The target is the nitrite reductase (NADH) small subunit from Mycobacteriales.

Target sequence: MTVIDSHTSVPNDLSRDWTPACTLDALIPGRGVAVLLRGGTQAALFLLDDGRLFAVGNIDPYGRAAVMSRGLVGDRGGEPTVASPLLKQVFSLVDGRCLDDAEVSLGSFEVATVEGVVLVRGGST

Starting nanobody, numbered sequentially rather than by an antibody scheme: QLQLVESGGGLVQAGGSMRLSCAASRNILLLEMGWHRQAPGKQRELVAKILVSLTDYADSVKGRFTISRDNTKNTVYLQMNSLKVEDTAVYYCAAVNLRLDIDYWGQGTQVTVSS

A model of the two together, with the target as the first chain:
């Protein structure tokens, strides 16, 4: 869900713990950045070559380290993925699930772009 | 380390209009900016807030007040229309770094609405 109009009052969107992450211009396609969200949660935000934005948890659950923003972006059957730089497990950028272990997930976060600023909503959904 | 300076307050007749400005000493693009007010003998209350272009308003001012910003001037505005005597208060500019949960406040500007 993206809110792009300054006169639009969308109290639910603004009240839904949006964190301004960066300007869109600061992102490099195919690469991730770590984002500290409201409440201390750390997300990994990715811009893909086709312009899509995704955010997943930055903590690698296998290595227990905040490294997923440095993971290798890929694709599996049309689904965008990121592989851990430490242990090579592959996760969906769409919902954060580990593709090879159904019991493990990074979690995912809603992303929006408003007037060139990338916003990430706190709370994994 | 962030300074906020309000201006534009004063005396206005009920039904009139007034625009407040808040100049920030540094870039406000990634900050949640807002206006609060405190009437004599009352607690300070949120009037309006803005993050990028996303806005929210207190029910008592919806449809009458508009918050906006100019990032090139690091300035936030509050356009107040159809003013009522109950809008009389000191108006404060606030900035919030949502990632660090740090609040900054201006010194306030008086708005007086006369009947």
């Amino acid at each position: 869900m993206t809110v792009i109009d300054s006169h639009t009052s969308v109290p639910n969107d603004l009240s839904r713990d949006w964190t301004p992450a960066c300007t869109l211009d600061a992102l490099i396609p195919g690469r991730g950045v770590a984002v500290l969200l409201r409440g201390g949660t750390q997300a990994a935000l990715f811009l893909l070559d086709d312009g899509r934005l995704f955010a997943v948890g930055n903590i690698d659950p296998y290595g227990r380290a905040a490294v997923m923003s440095r993971g290798l972006v890929g694709d599996r059957g049309g689904e965008p993925t990121v592989a851990s730089p430490l242990l090579k497990q592959v996760f969906s950028l769409v919902d954060g699930r580990c593709l090879d272990d159904a019991e493990v997930s990074l979690g995912s976060f809603e992303v929006a772009t408003v007037e060139g600023v990338v916003l990430v909503r706190g709370g994994s959904t | 380390q962030l300074q906020l300076v309000e201006s534009g307050g004063g005396l206005v007749q009920a039904g009139g209009s007034m625009r407040l400005s808040c100049a920030a000493s540094r870039n406000i693009l990634l900050l949640e900016m807002g206006w609060h007010r405190q009437a004599p003998g009352k607690q300070r209350e949120l009037v309006a807030k803005i993050l990028v272009s996303l806005t929210d308003y207190a029910d008592s001012v919806k449809g009458r007040f508009t918050i906006s910003r100019d990032n090139t001037k690091n300035t936030v505005y509050l356009q107040m229309n159809s003013l009522k005597v109950e809008d009389t208060a000191v108006y404060y500019c606030a900035a919030v770094n949502l990632r660090l949960d740090i609040d900054y406040w201006g010194q306030g500007t008086q708005v007086t609405v006369s009947s």

Every structure and every effect on binding described here comes from computation, not from measurement.

## Round 1: V52T and L54D

Predicted affinity falls sharply with V52T and L54D, both in the binder's CDR2. In the starting design, Val52 rests against the target's Val114, Glu115 and Val117, and the binder's Leu54 also covers Val114. The variant has no reliable pose. Bringing a hydroxyl and a carboxylate to these greasy valines is probably costly, though the two effects cannot be separated. The starting design remains the current lead.

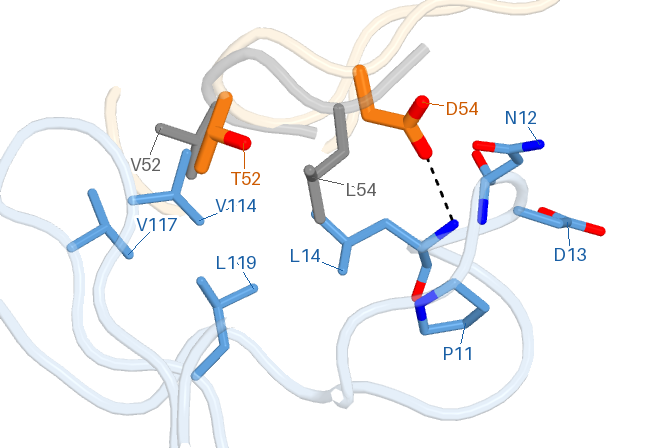
V52T and L54D near target Leu14, Val114 and Val117, with old side chains in gray, new ones in orange and target residues in blue. Here and below, any dashes link polar atoms that lie close in one sampled model; the text goes by what most predictions agree on, which may be fewer bonds.

## Round 2: L29Y and S53T

Combining L29Y in CDR1 with S53T in CDR2 causes a large drop in predicted affinity. The binder's Leu29 normally lies against target Val117, while its Ser53 hydrogen-bonds to target Glu115. Tyrosine may be too bulky, or threonine's extra methyl may disturb the loop, but without a dependable model of the complex these are guesses. Neither substitution is kept.

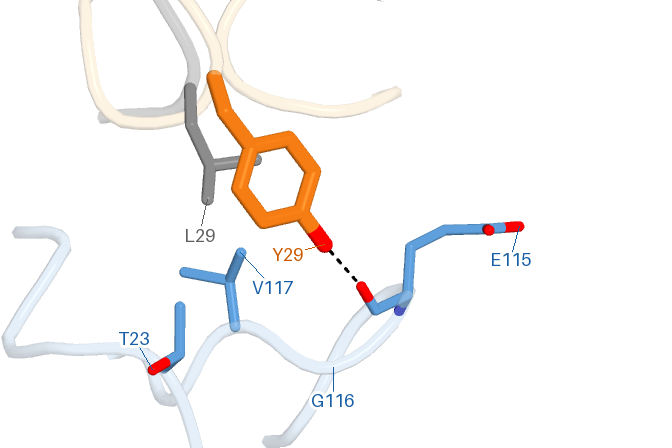
L29Y beside target Thr23, Glu115 and Val117.

## Round 3: S53P and V96L

With S53P and V96L, predicted affinity falls. Pro53 sits against the target's Val114 and Glu115 but cannot donate serine's hydrogen bond. In CDR3, Leu96 just grazes target Arg38, where valine had no lasting contact. Proline may restrict the CDR2 backbone unfavorably, although either substitution could be responsible, and the current lead stands.

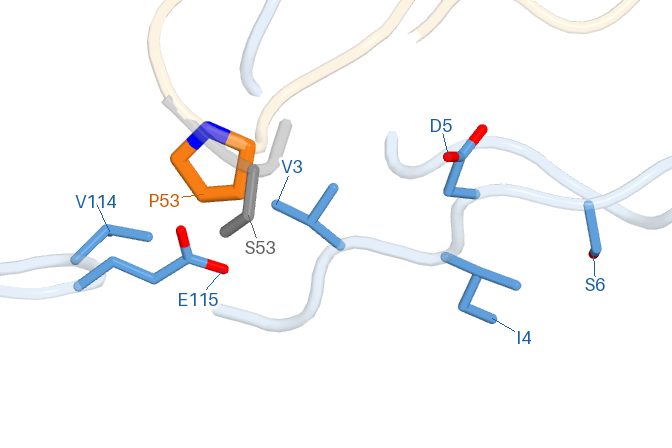
S53P with target Val114, Glu115 and the stretch from Val3 to Ser6.

## Round 4: L98F and D101E

Two CDR3 substitutions, L98F and D101E, raise predicted affinity. Leu98 was nestled against target Pro20 and Arg38, whereas Phe98 only brushes target Leu36 and Arg38. Binder position 101 makes no steady contact before or after. The nanobody also shifts, and its Ser53 loses the hydrogen bond to target Glu115. These contacts do not explain the gain, and neither substitution can be credited alone. Both go into the current lead.

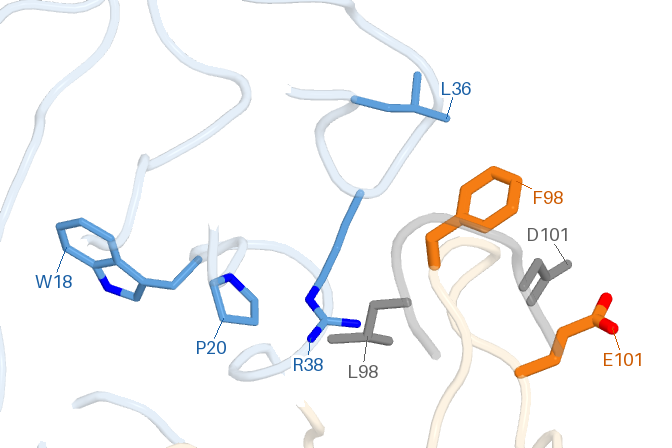
L98F and D101E near target Pro20, Leu36 and Arg38.

## Round 5: D56N

D56N leaves predicted affinity essentially unchanged. Asp56 in CDR2 hydrogen-bonds to the backbone of target Asn12. Asn56 instead leans on target Leu14, and the binder's Ser53 regains its bond to target Glu115. The exchange seems roughly even, suggesting that the negative charge is dispensable in this pose. The current lead keeps Asp56.

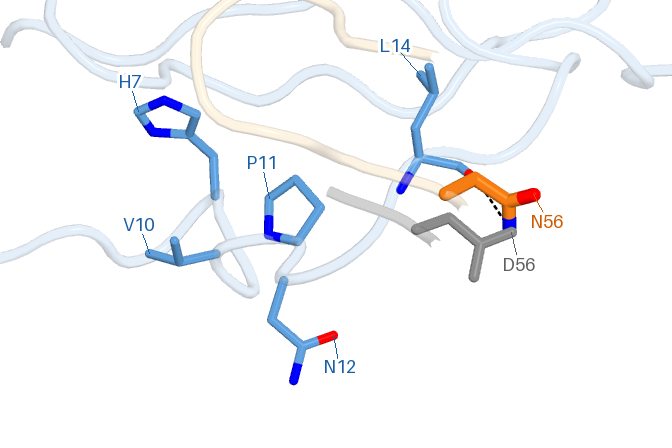
D56N alongside target Pro11, Asn12 and Leu14.

## Round 6: V52W and V96W

Predicted affinity drops steeply when V52W and V96W are introduced together. Val52 fits against the target's Val114, Glu115 and Val117, while the binder's Val96 has no regular partner on the target. No trustworthy pose emerges for the variant. An indole ring plausibly overfills the space at 52, though Trp96 might also disrupt CDR3. Both valines stay.

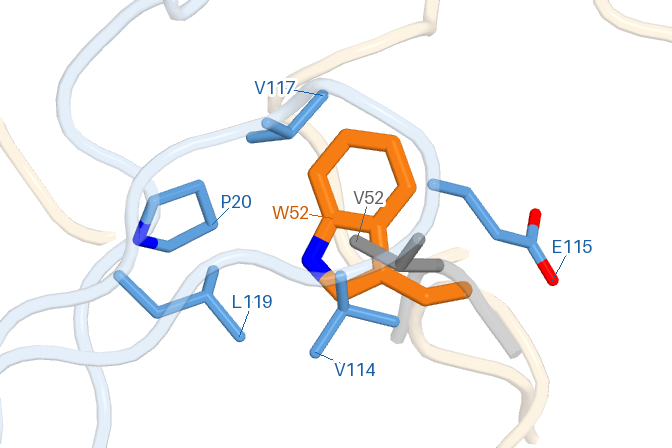
V52W among target Val114, Glu115, Val117 and Leu119.

## Round 7: S53L

On its own, S53L lowers predicted affinity. In the current lead, Ser53 only skims target Val114 and Glu115, and leucine makes fuller contact with both. More contact is therefore not automatically a benefit. One possibility is that the nonpolar side chain screens the glutamate from water without offering a hydrogen bond in return. Serine is retained.

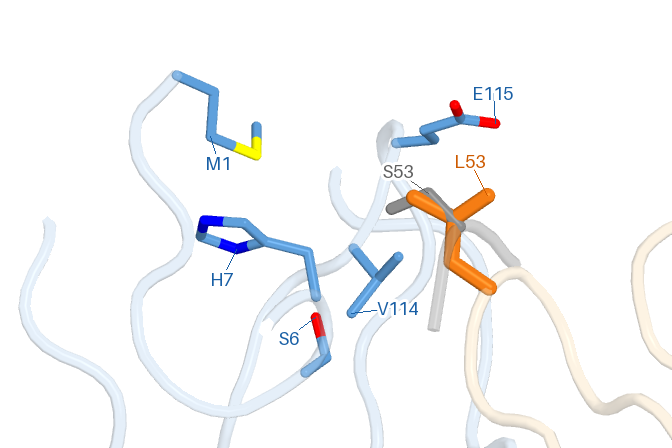
S53L next to target Val114 and Glu115.

## Round 8: L54F

The substitution L54F brings a fall in predicted affinity. Leu54 now rests on target Leu14, and the larger phenylalanine also reaches target Val10 and Val114. However, the binder moves, and its Val52 loses contact with target Glu115. The ring seems to be accommodated at the expense of the neighboring fit, so leucine stays.

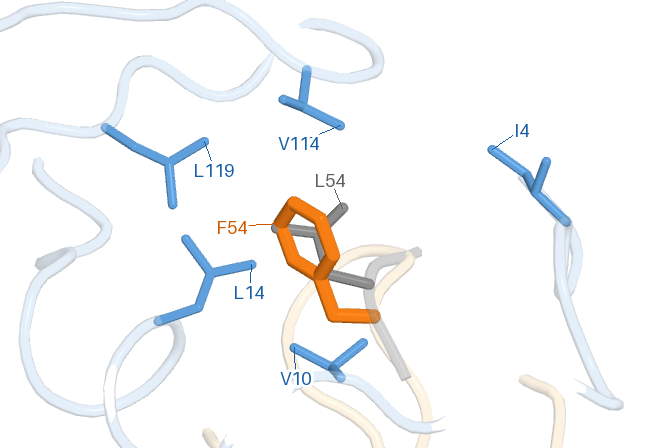
L54F with target Val10, Leu14 and Val114.

## Round 9: E32D and D56G

Predicted affinity declines with E32D and D56G. Glu32 in CDR1 touches target Leu14 and Ser15, but the shorter aspartate holds no contact. Gly56 gives up the hydrogen bond to the backbone of target Asn12 and hardly meets target Leu14. The pose changes, restoring the bond from binder Ser53 to target Glu115, but that apparently cannot make up for the trimmed side chains. The pair is dropped.

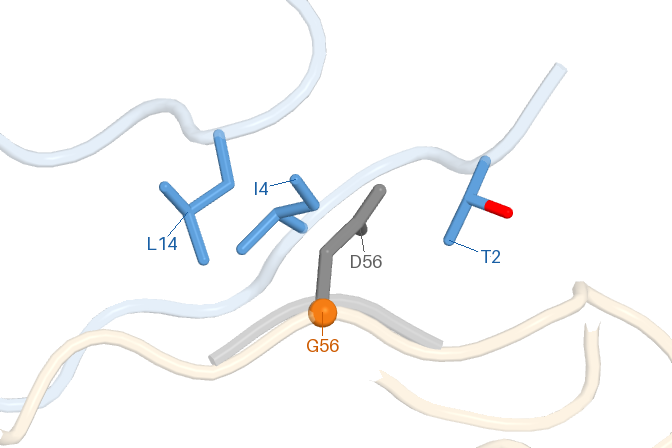
D56G near target Thr2, Ile4 and Leu14, with the old binder overlaid on the new pose.

## Round 10: I50V and F98H

Together, I50V and F98H reduce predicted affinity. Ile50 in CDR2 has a glancing contact with target Leu14, which valine loses. In a shifted pose, His98 settles on target Pro20, replacing phenylalanine's light contacts with target Leu36 and Arg38. A more polar ring may suit this surface less well, or Ile50 may help shape CDR2. The current lead is unchanged.

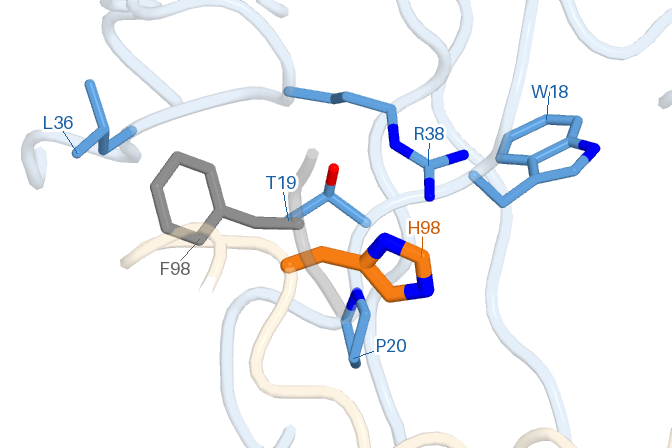
F98H facing target Pro20, Leu36 and Arg38.

## Round 11: R99Q

Predicted affinity rises with R99Q alone. Arg99 in CDR3 has no stable contact in the current lead, whereas glutamine lies against target Leu36 and hydrogen-bonds to its backbone. The shorter, neutral amide appears better matched to this strand, enough to outweigh the lost contact between binder Leu30 and target Pro20. Gln99 is carried forward.

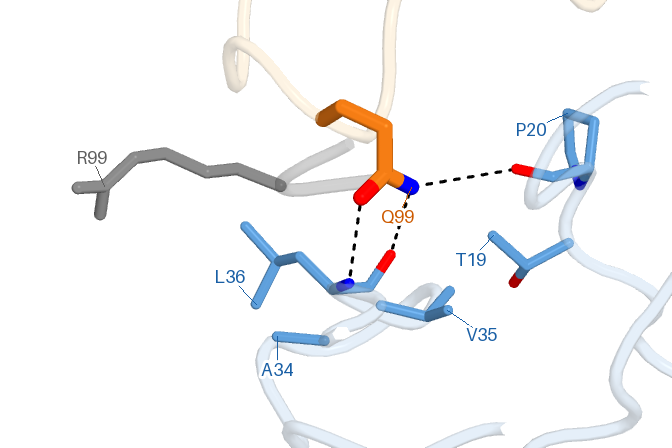
R99Q by target Ala34, Val35 and Leu36, with the old binder superimposed on the new pose.

## Round 12: V52Y

V52Y sends predicted affinity far down. Tyrosine keeps valine's contacts with target Val114, Glu115 and Val117 and even adds target Leu119, so missing partners are not the explanation. Shape is the likelier issue: a compact valine can sit close to this patch, while a long phenol side chain may crowd it. This single substitution shows how sensitive position 52 is, and valine remains.

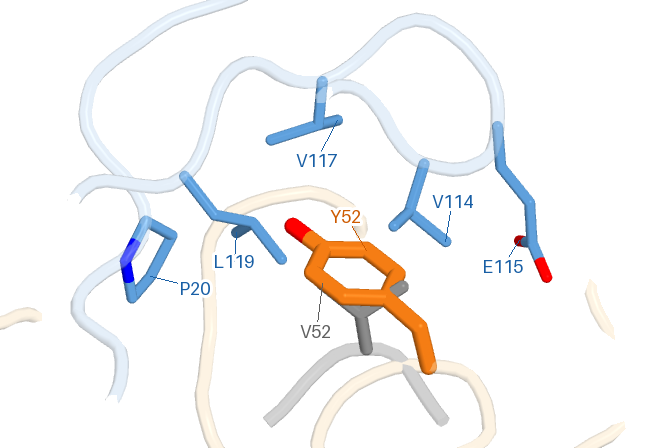
V52Y against target Val114, Glu115, Val117 and Leu119.

## Round 13: V52Y and T55K

Pairing V52Y with T55K also produces a steep fall in predicted affinity. In the current lead, Val52 occupies its usual patch, and Thr55 bonds backbone to backbone with target Asp13 and Leu14. The variant cannot be placed with confidence. Since tyrosine alone is so damaging, all this says about lysine is that it provides no rescue. Neither is adopted.

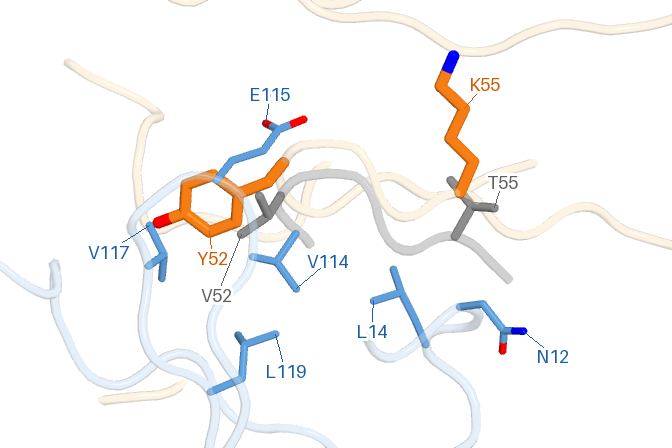
V52Y and T55K with target Asn12, Leu14, Val114 and Val117.

## Round 14: V52P and L54K

A large loss of predicted affinity follows V52P and L54K. Pro52 still meets target Val114 and Val117 but no longer Glu115. Lys54 trades leucine's packing against target Leu14 and Trp18 for a salt bridge to target Asp17. The binder repositions, and its Gln99 stops packing against target Leu36. An ion pair probably repays little of the lost hydrophobic contact, though proline may share the blame. The current lead holds.

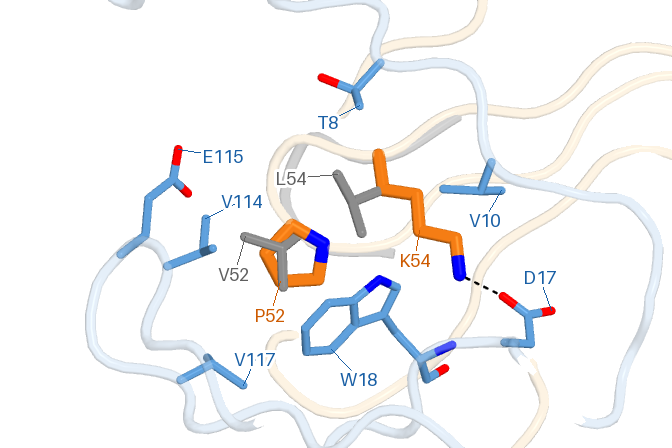
L54K and V52P near target Asp17, Trp18 and Val114, with the old binder laid over the new pose.

## Round 15: K49S and I102Q

With K49S and I102Q, predicted affinity goes up. Lys49 touches target Leu14 but holds its positive charge near target Arg38. Serine removes that charge and hydrogen-bonds to target Ser15. The binder's Thr55 also gains a main-chain bond with Ser15, and its Asp56 comes against target Arg16.

Relief of repulsion and a better fit along CDR2 are plausible reasons. Binder position 102 has no steady contact in either form, but an indirect contribution cannot be excluded. Both substitutions join the current lead.

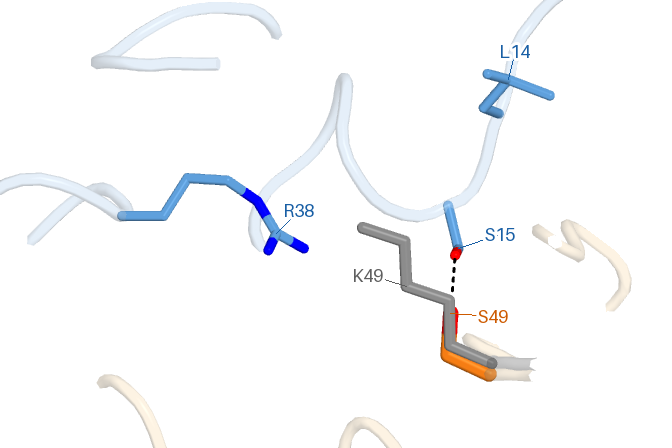
K49S beside target Leu14, Ser15 and Arg38.

## Round 16: L54V

L54V cuts predicted affinity drastically. Leu54 now lies against target Ser15 and Trp18, while valine scarcely reaches Ser15. The binder's Ser49 also loses its hydrogen bond, and its Leu51 parts from target Trp18 and Leu119. Valine is hydrophobic too, so leucine's length and shape seem to be what supports this cluster. Leu54 is kept.

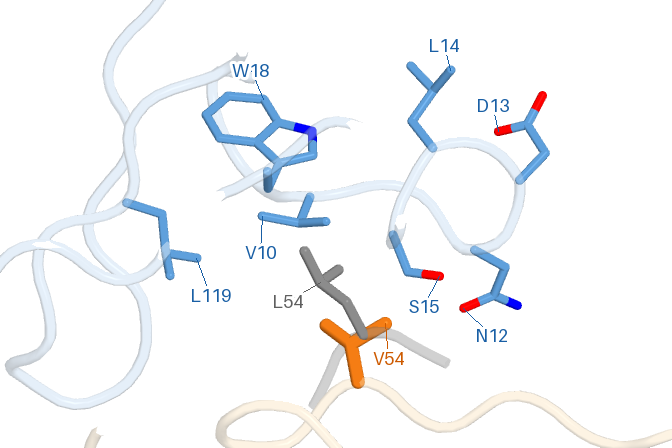
L54V with target Ser15, Trp18 and Leu119.

## Round 17: E32F and L54M

Predicted affinity falls for E32F with L54M. In the current lead, Glu32 forms a salt bridge with target Arg38, which phenylalanine abandons for target Leu14. Met54 contacts target Pro11 and Leu14 in place of Ser15 and Trp18. As the pose moves, binder Ser49 and Thr55 lose their bonds to target Ser15, and binder Asp56 no longer rests against target Arg16. Either the missing charge or the altered packing could account for the result, and both substitutions are set aside.

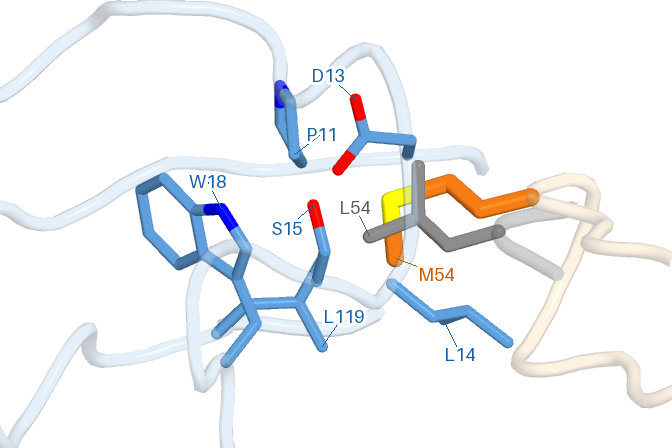
L54M among target Pro11, Leu14, Ser15 and Trp18.

## Round 18: N97D and F98L

N97D plus the reversion F98L weakens predicted affinity. Binder position 97 has no persistent contact either way. Phe98 by now covers target Thr19, Pro20 and Arg38, and leucine lets go of Pro20. Farther off, the binder loses its bonds to target Ser15 and the salt bridge from its Asp56 to target Arg16. The ring may help seat the whole interface, although the added charge at 97 could matter too. The current lead stays.

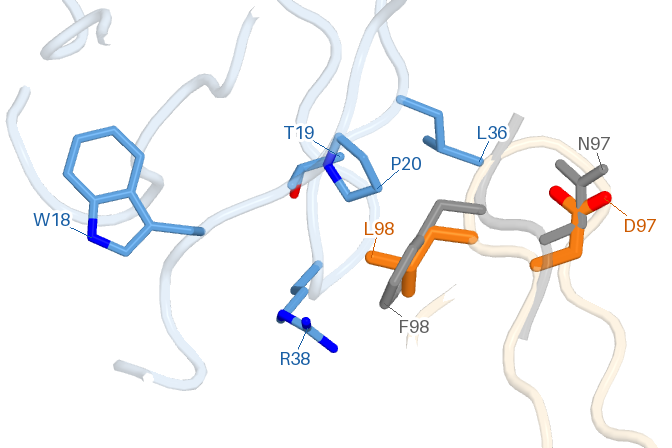
F98L and N97D near target Thr19, Pro20 and Arg38.

## Round 19: F98D

After F98D, predicted affinity is lower. Aspartate still touches target Thr19 and Arg38 and forms a salt bridge with the arginine, but it loses target Pro20. The binder's Ser49 and Thr55 bonds to target Ser15 disappear, as does the contact between binder Leu54 and target Trp18. A broad nonpolar ring appears to be worth more here than a complementary charge, so Phe98 remains.

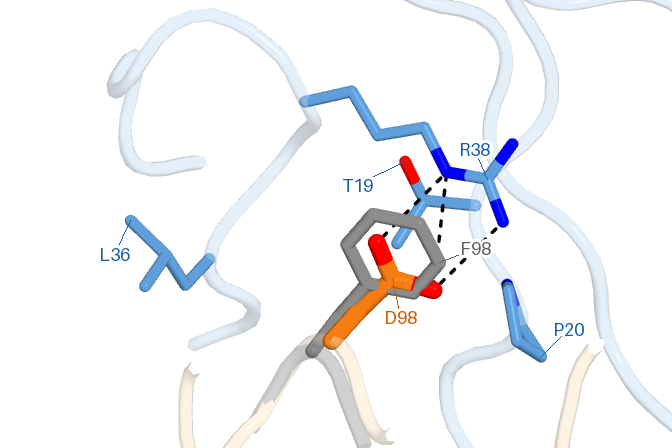
F98D with target Thr19, Pro20, Leu36 and Arg38.

## What this target wants from a binder

The best design overall comes from round 15 and carries K49S, L98F, R99Q, D101E and I102Q. Its predicted affinity is far above that of the starting nanobody, and its interface is modelled with confidence.

Final sequence: QLQLVESGGGLVQAGGSMRLSCAASRNILLLEMGWHRQAPGKQRELVASILVSLTDYADSVKGRFTISRDNTKNTVYLQMNSLKVEDTAVYYCAAVNFQLEQDYWGQGTQVTVSS

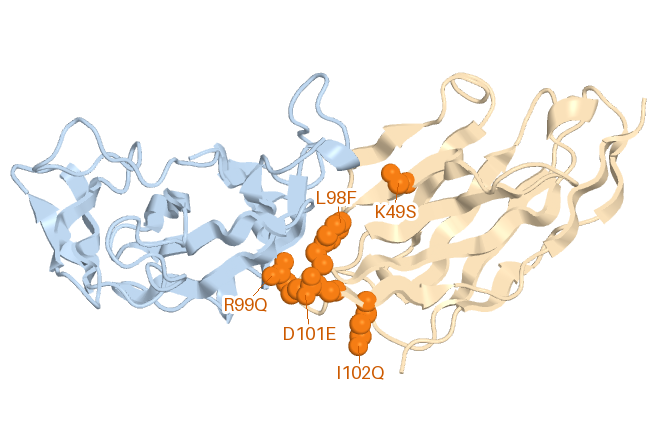
The final complex, with the target in pale blue, the binder in pale orange and side chains that differ from the start as orange spheres.

The predictions favor closely fitted aliphatic side chains in CDR2. The binder's Val52 sits on target Val114, Glu115 and Val117, and its Leu54 on target Ser15 and Trp18. Every variant that alters either position has lower predicted affinity. Around them, binder Leu51 covers target Trp18, Pro20 and Leu119, while binder Leu29 and Leu30 meet target Val117, though none of these leucines is tested alone.

In CDR3, the models prefer phenylalanine at 98, over target Thr19, Pro20 and Arg38, and glutamine at 99, bonding to the backbone of target Pro20 and Leu36. The favored polar arrangement has a small, neutral Ser49 and the Thr55 backbone engaging target Ser15, with the binder's acidic Glu32 and Asp56 paired with target Arg38 and Arg16, respectively.

The predictions argue against aromatics at binder position 52, leucine at 53, shorter or bulkier residues at 54, and probably a positive charge near target Arg38. They also discourage trading hydrophobic packing for a salt bridge: a new contact tends not to raise predicted affinity when existing ones are lost to make room for it.